Nanobody variants against a Psychrobacter DUF3969 protein

The target is a DUF3969 domain-containing protein from Psychrobacter, possibly a single domain of it: MNSNDMIVSTFLIGIIRLLRLGEISIDQAHFLIFCPGALSRIEENNDLKGLAPIITQALELEDILSILGIEKYQQELTQLEQILVKRLTFDGHEFL

The starting nanobody, numbered sequentially along its chain: EVQLVESGGGLVQAGGSLRLSCVASGITIESAYMVWYRQPPGNERDWVATILGEGKTYADSVKGRFTVSRDNAKNTLYLQMNSLEPEDTATYYCWDFVRDIWGQGTLVTVSS

Folding the sequences together gives this model.
């Protein structure tokens, strides 16, 4: 895992945490990073393309909230945060 | 040691179907964030599908034709590919998102 991936992964964790706390809306997160334009830029960048699945999954968050409700939305946010944290802290990655 | 081994690739005519398998050892597939990628000949790897828990997502190019699933008892990830087109020709890889571990790949060739 390279430093650009680590920076973006850390940013994603921050956004997801703010969503879980209710401190930003899903619309704000869409404006920042969870949008098709950002996904396209990530897919074209060899350092970042490994994050494309996370961004693609996050594009569904508004539908999860509106169709399945707040409890399922919070569960999804928790899953995404936990998997990103596990990735950043996996001992097999030498980044510090 | 974590290992991922893909199988099920081969030659198929357009419109046909294949099911790919990825057998995992050293990790429990049930709780893993698993990803299917593909690499068309002479091109870079493209994301195909993800599975985490009950959540599944797909690239637009395969939505409605491909289905990702797993069998926890066999510790195996699957990719069901239907309505195959020549553009689906690629080496298909499974990938552990957390550990950054790839399988060796399995070749799918779709003839017209």
């Amino acid at each position: 895992m390279n430093s650009n991936d680590m920076i973006v992964s850390t940013f994603l964790i921050g956004i997801i945490r703010l969503l879980r706390l209710g401190e930003i809306s899903i619309d704000q997160a869409h404006f920042l990073i969870f949008c098709p334009g950002a996904l396209s830029r990530i897919e074209e960048n060899n350092d970042l393309k490994g994050l494309a699945p996370i961004i693609t999954q996050a594009l569904e968050l508004e539908d999860i909230l509106s169709i399945l409700g707040i409890e399922k939305y919070q569960q999804e946010l928790t899953q995404l945060e936990q998997i990103l944290v596990k990735r950043l802290t996996f001992d097999g990655h030498e980044f510090l | 040691e974590v290992q991922l081994v893909e199988s099920g690739g081969g030659l198929v005519q357009a419109g046909g179907s294949l099911r790919l398998s990825c057998v995992a050892s050293g990790i429990t597939i049930e709780s893993a964030y698993m990803v299917w990628y593909r690499q068309p000949p002479g091109n870079e790897r493209d994301w195909v599908a993800t599975i985490l828990g009950e959540g599944k997502t797909y690239a637009d190019s395969v939505k409605g034709r491909f289905t990702v699933s797993r069998d926890n008892a066999k510790n195996t990830l699957y990719l069901q590919m239907n309505s195959l087109e020549p553009e689906d020709t690629a080496t298909y890889y499974c990938w552990d998102f957390v550990r950054d571990i790839w399988g060796q790949g399995t070749l799918v060739t779709v003839s017209s």

All structures and effects on binding here are a prediction model's presumably sensible estimates, and none has been measured.

1. The first candidate swaps Y to I at position 33 in CDR1 and R to M at position 99 in CDR3. In the prediction it comes out far behind its parent, the starting nanobody. The parent's Y33 rests against target P53, I54 and I83 and hydrogen bonds to Q57 and the P53 backbone, while its R99 leans on target F90. The candidate cannot be placed reliably. Isoleucine's short, branched shape may fit poorly, but neither swap is tested alone.

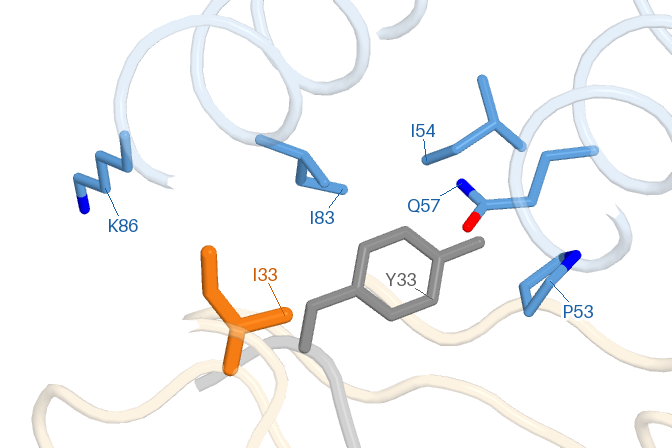
Y to I at position 33, with the old side chain gray, the new one orange and target P53, I54, Q57, I83 and K86 blue. Dashes in these pictures mark polar contacts in a single prediction; only those that persist from model to model count as bonds in the text.

2. Pairing Y to F at position 58 in CDR2 with F to S at position 97 in CDR3 puts the candidate far behind in the prediction. Binder Y58 has no consistent partner, whereas F97 nestles among target L51, I54, I83, L84 and R87. A small, polar serine can hardly fill that mostly greasy site, which is the likelier reason no convincing complex forms.

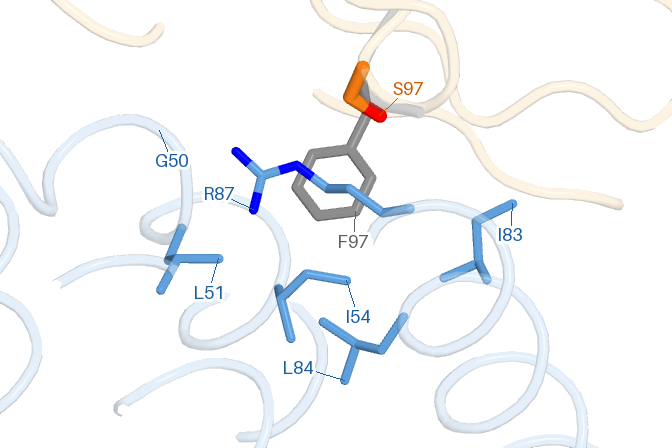
F to S at position 97, overlaid on the parent's pose near target L51, I54, I83, L84 and R87.

3. With V to R at position 35 in CDR1 and L to F at position 52 in CDR2, the candidate comes out behind in the prediction. Binder V35 sits against target P53, and binder L52 only grazes target Q57 and Q79. The new placement is uncertain. A long, charged arginine seems a poor partner for a proline ring, though the phenylalanine could also contribute.

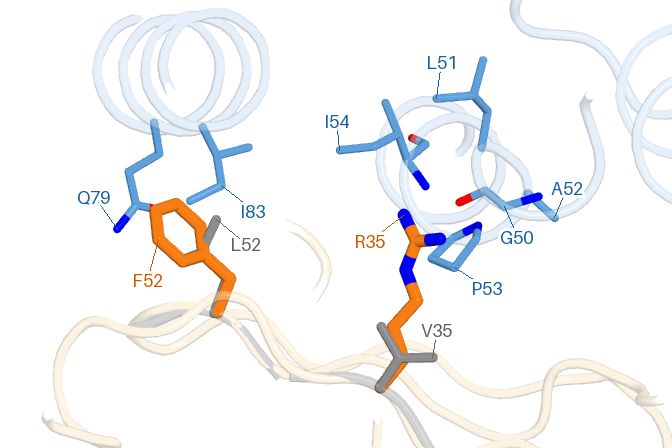
V to R at position 35 and L to F at position 52, overlaid on the parent's pose near target P53, I54, Q79 and I83.

4. Swapping G to N at position 53 in CDR2 leaves the prediction about level. The glycine hardly reaches target Q79, and asparagine's amide forms a hydrogen bond to it. Such a bond may merely replace one with water, and the swap is not kept.

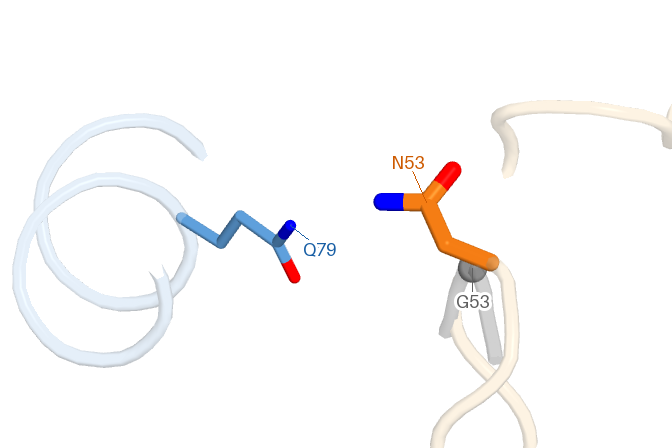
G to N at position 53, beside target Q79.

5. Next is T to W at position 50 in CDR2, which comes out behind in the prediction. The compact threonine lies against target P53, and with tryptophan there is no dependable docking arrangement. The large double ring probably needs more room than this spot offers.

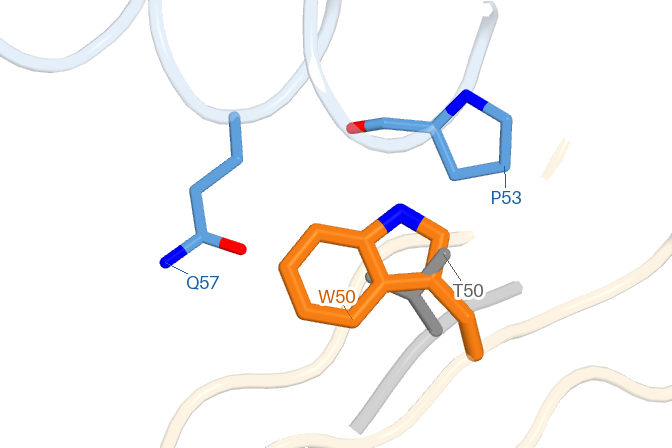
T to W at position 50, with target P53 and Q57.

6. Two CDR2 swaps, L to R at position 52 and T to D at position 57, come out roughly even with the parent in the prediction. Both original residues only brush the target. The new R52 hydrogen bonds to target Q57 and Q79 and forms a salt bridge with E76, and binder D100 gains a bond to the backbone of target M1. However, the new D57 brings negative charge close to target E60, and binder T50 loses touch with target P53. Gains and costs may cancel, and neither swap is kept.

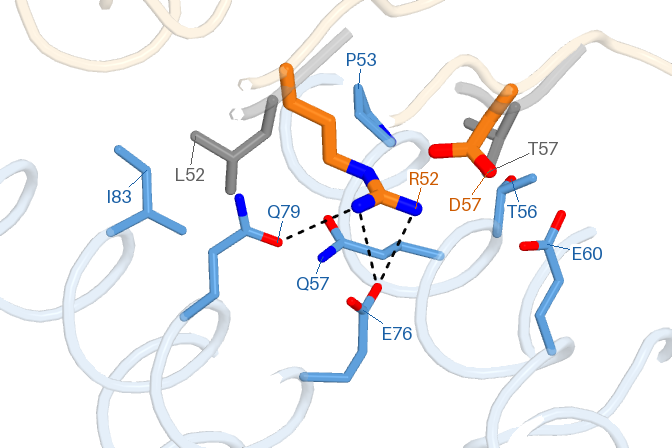
L to R at position 52 and T to D at position 57, with target Q57, E60, E76 and Q79.

7. On its own, T to K at position 57 falls behind in the prediction. The threonine makes only glancing contact with target T56 and Q57. Lysine might be expected to suit nearby target E60, yet the candidate finds no reliable placement. The contacts do not explain this result.

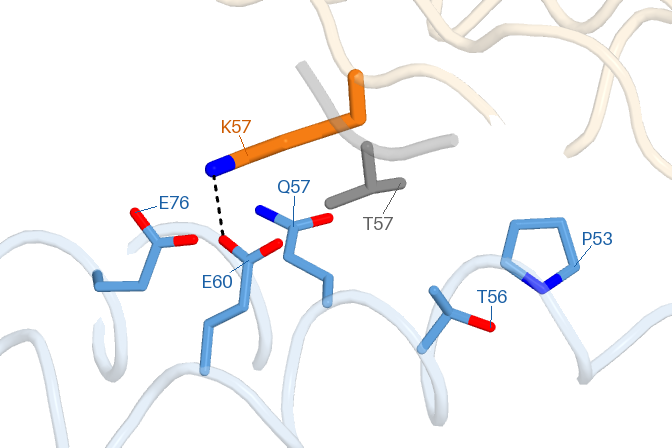
T to K at position 57, near target T56, Q57, E60 and E76.

8. In CDR3, V to W at position 98 comes out behind in the prediction. The valine fits against target I83 and K86, and its backbone hydrogen bonds to target H93. Tryptophan leaves the complex poorly defined, perhaps because its bulk pushes the loop off the target helix.

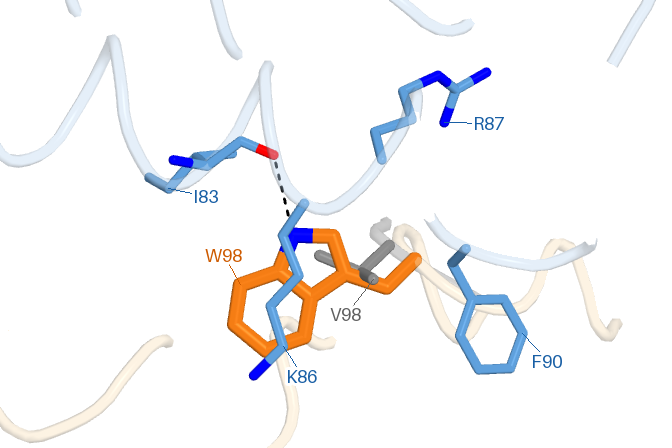
V to W at position 98, with target I83, K86, R87 and F90.

9. The candidate with G to S at position 55 in CDR2 comes out ahead in the prediction and becomes the parent. Where glycine has no lasting contact, serine hydrogen bonds to target E76 and Q79. Elsewhere, binder V98 picks up target F90, while the binder's framework residue Y37 loses its bond to the backbone of target K49. A small hydroxyl group appears to reach this polar patch without crowding it.

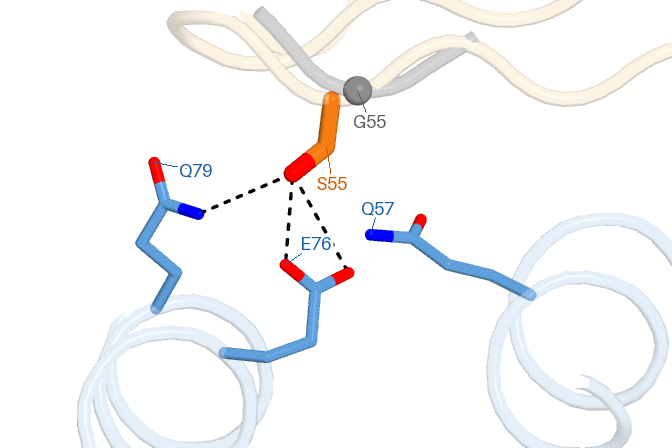
G to S at position 55, with target Q57, E76 and Q79.

10. Changing Y to L at position 33 moves the candidate ahead in the prediction, and the swap is carried forward. Leucine keeps tyrosine's packing against target I54 and I83 but gives up P53 and the hydrogen bond to Q57. That glutamine finds other partners, resting against binder T50 and bonding to binder T57 and the S55 backbone. Binder F97 also loses target L84. The smaller leucine plausibly covers the nonpolar surface while letting CDR2 settle closer.

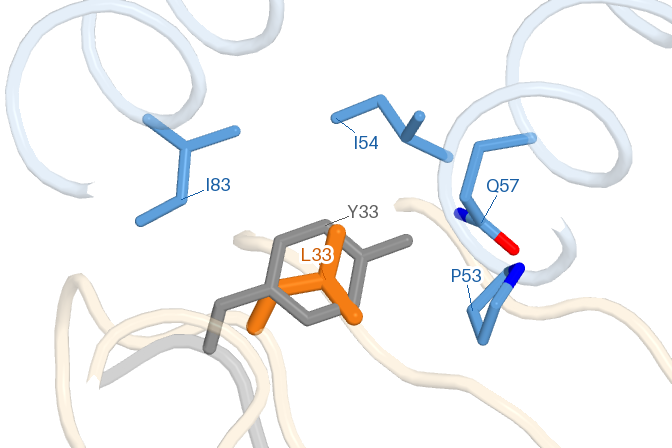
Y to L at position 33, with target P53, I54, Q57 and I83.

11. This candidate combines L to Y at position 52 with F to Y at position 97, and comes out far behind in the prediction. In the current parent, L52 lies against target Q79 and L80, and F97 against target L51, I54, I83 and R87. No trustworthy complex emerges with the tyrosines. Each brings extra bulk and a hydroxyl to a packed site, so either could be responsible.

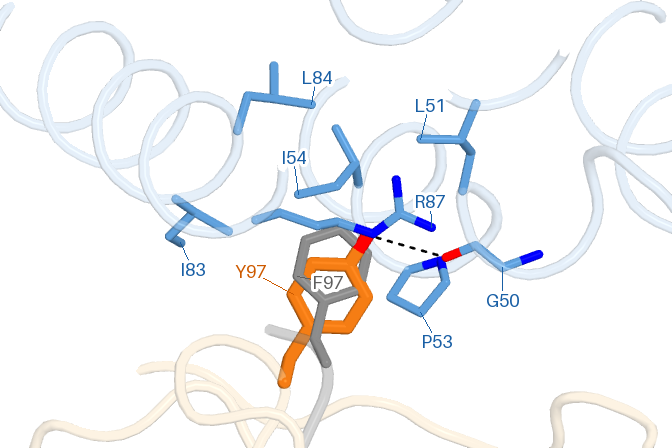
F to Y at position 97, among target L51, I54, I83, L84 and R87.

12. The swap of K to T at position 56 in CDR2 ends in a near tie in the prediction and is left aside. Lysine and threonine alike only skim target Q57, suggesting that this side chain contributes little to the interface.

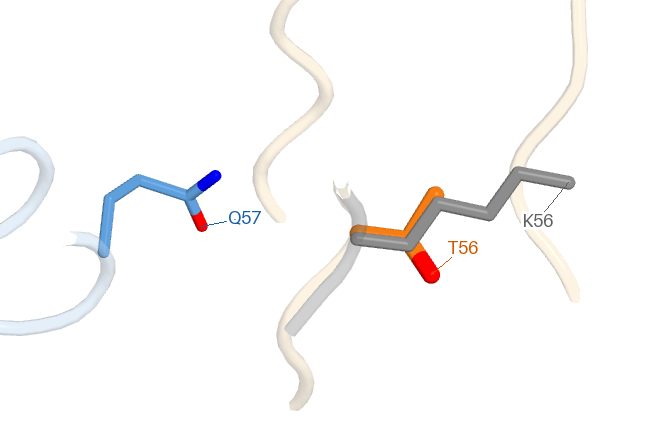
K to T at position 56, beside target Q57.

13. Together, A to D at position 32 in CDR1 and R to M at position 99 come out ahead in the prediction, and both join the parent. The alanine scarcely meets target I83, whereas aspartate forms a salt bridge with target K86. Methionine keeps arginine's contact with target F90 while removing a positive charge near a basic stretch of the target. Some contacts lapse: binder L33 with target I54, the binder's S55 backbone with target Q57, and binder T57 with target T56. Better charge matching is a plausible explanation, though the credit cannot be divided. Methionine's acceptance here also hints that isoleucine is the trouble in candidate 1.

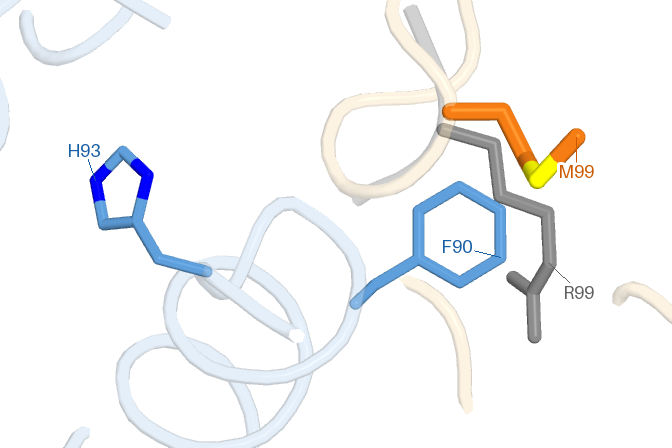
R to M at position 99, with target F90 and H93.

14. Swapping T to V at position 50 and L to W at position 52 sends the candidate far behind in the prediction. The parent's T50 touches target Q57, and its L52 is now tucked against target Q79, L80 and I83. The candidate has no clear placement. Tryptophan may overfill the leucine's space, while valine removes a hydroxyl beside a polar partner, and the effects cannot be separated.

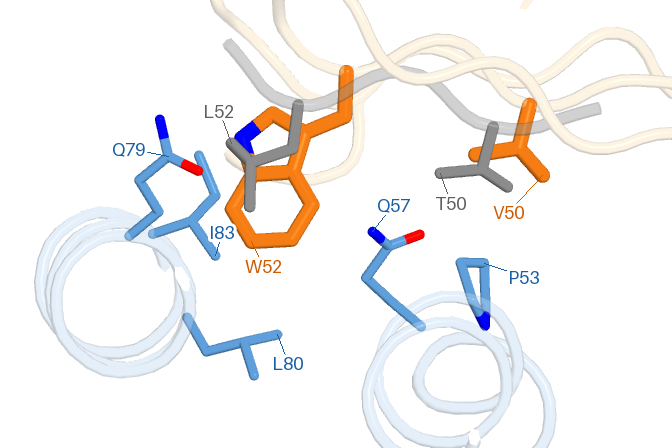
T to V at position 50 and L to W at position 52, with target Q57, Q79, L80 and I83.

15. Tried alone, F to Y at position 97 comes out far behind in the prediction. Tyrosine still meets target I54, I83 and R87, but loses L51 and the backbone hydrogen bond to R87. Instead it touches target G50 and P53 and bonds to the G50 backbone. Binder W95 shifts from target G50 to P53, and binder V98 loses target R87 and F90. Accommodating a single hydroxyl seems to disturb the packing along CDR3.

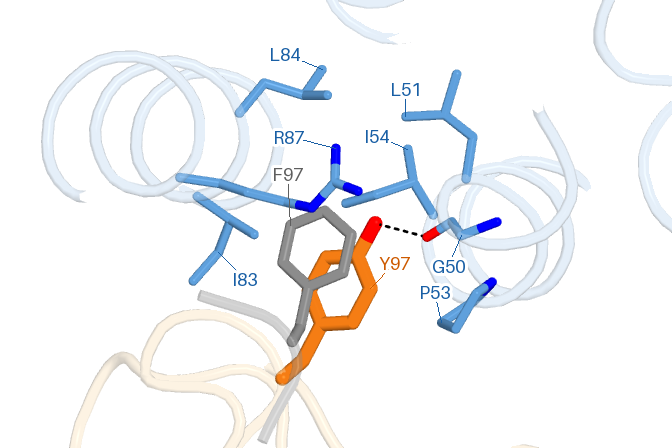
F to Y at position 97, with target G50, L51, P53, I54, I83 and R87.

16. The neighboring swaps F to L at position 97 and V to I at position 98 land far behind in the prediction. In the parent, F97 fills its nonpolar site and V98 spans target I83, K86, R87 and F90. Both replacements are hydrophobic, yet no credible complex results. Shape probably matters as well as greasiness, at one position or both.

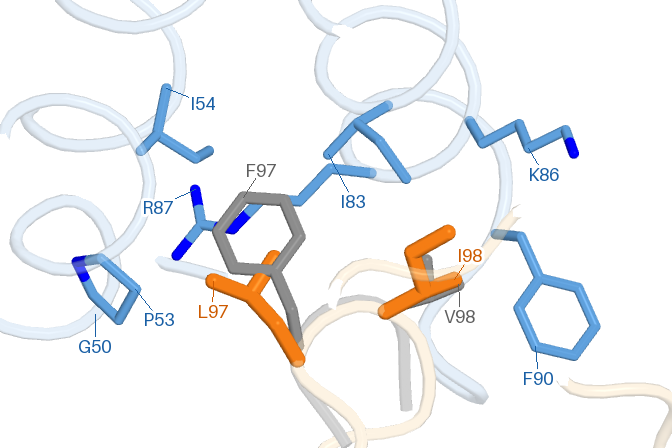
F to L at position 97 and V to I at position 98, with target I54, I83, K86, R87 and F90.

17. With L to F at position 33 and V to F at position 98, the candidate comes out far behind in the prediction. Both original side chains press on target I83, and with the rings in place the docking becomes uncertain. Since position 33 accommodates tyrosine in earlier parents and position 98 fares poorly with tryptophan, crowding at 98 is the stronger suspect.

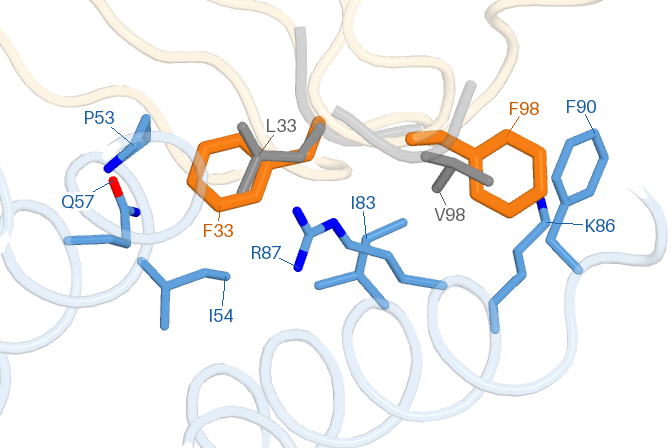
L to F at position 33 and V to F at position 98, with target I54, I83, K86, R87 and F90.

The best design is candidate 13, which comes out far ahead of the start in the prediction and has a confidently modelled interface. It carries A to D at position 32, Y to L at position 33, G to S at position 55 and R to M at position 99.

Its sequence: EVQLVESGGGLVQAGGSLRLSCVASGITIESDLMVWYRQPPGNERDWVATILGESKTYADSVKGRFTVSRDNAKNTLYLQMNSLEPEDTATYYCWDFVMDIWGQGTLVTVSS

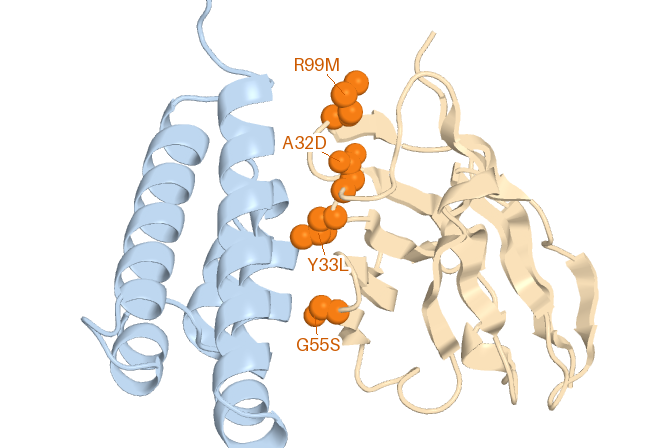
The whole final complex, with the target pale blue, the binder pale orange and the side chains that differ from the start as orange spheres.

The predictions favor a binder that fits closely against the nonpolar surface of this target's helices. Central to that fit is phenylalanine at binder position 97, against target L51, I54, I83 and R87. Around it they favor a compact valine at 98 and leucines at 33 and 52, all meeting target I83. Binder V35, W47, W95 and M99 extend the packing to target P53, T56, G50 and F90, respectively.

For the target's polar residues, the predictions favor small, well-matched partners: serine at binder position 55 bonding to target Q57 and E76, threonines at 50 and 57 beside target Q57, and aspartate at 32, tested only alongside M99, facing target K86. Extra hydrogen bonds alone do not guarantee better predicted binding.

The clearest things to avoid in the binder are tyrosine at 97, tryptophan at 50 or 98, and lysine at 57, each of which falls behind in the prediction as a single swap. Aromatic rings at 52, arginine at 35, isoleucine at 33 and smaller side chains at 97 also look unfavorable, though that evidence comes only from paired swaps.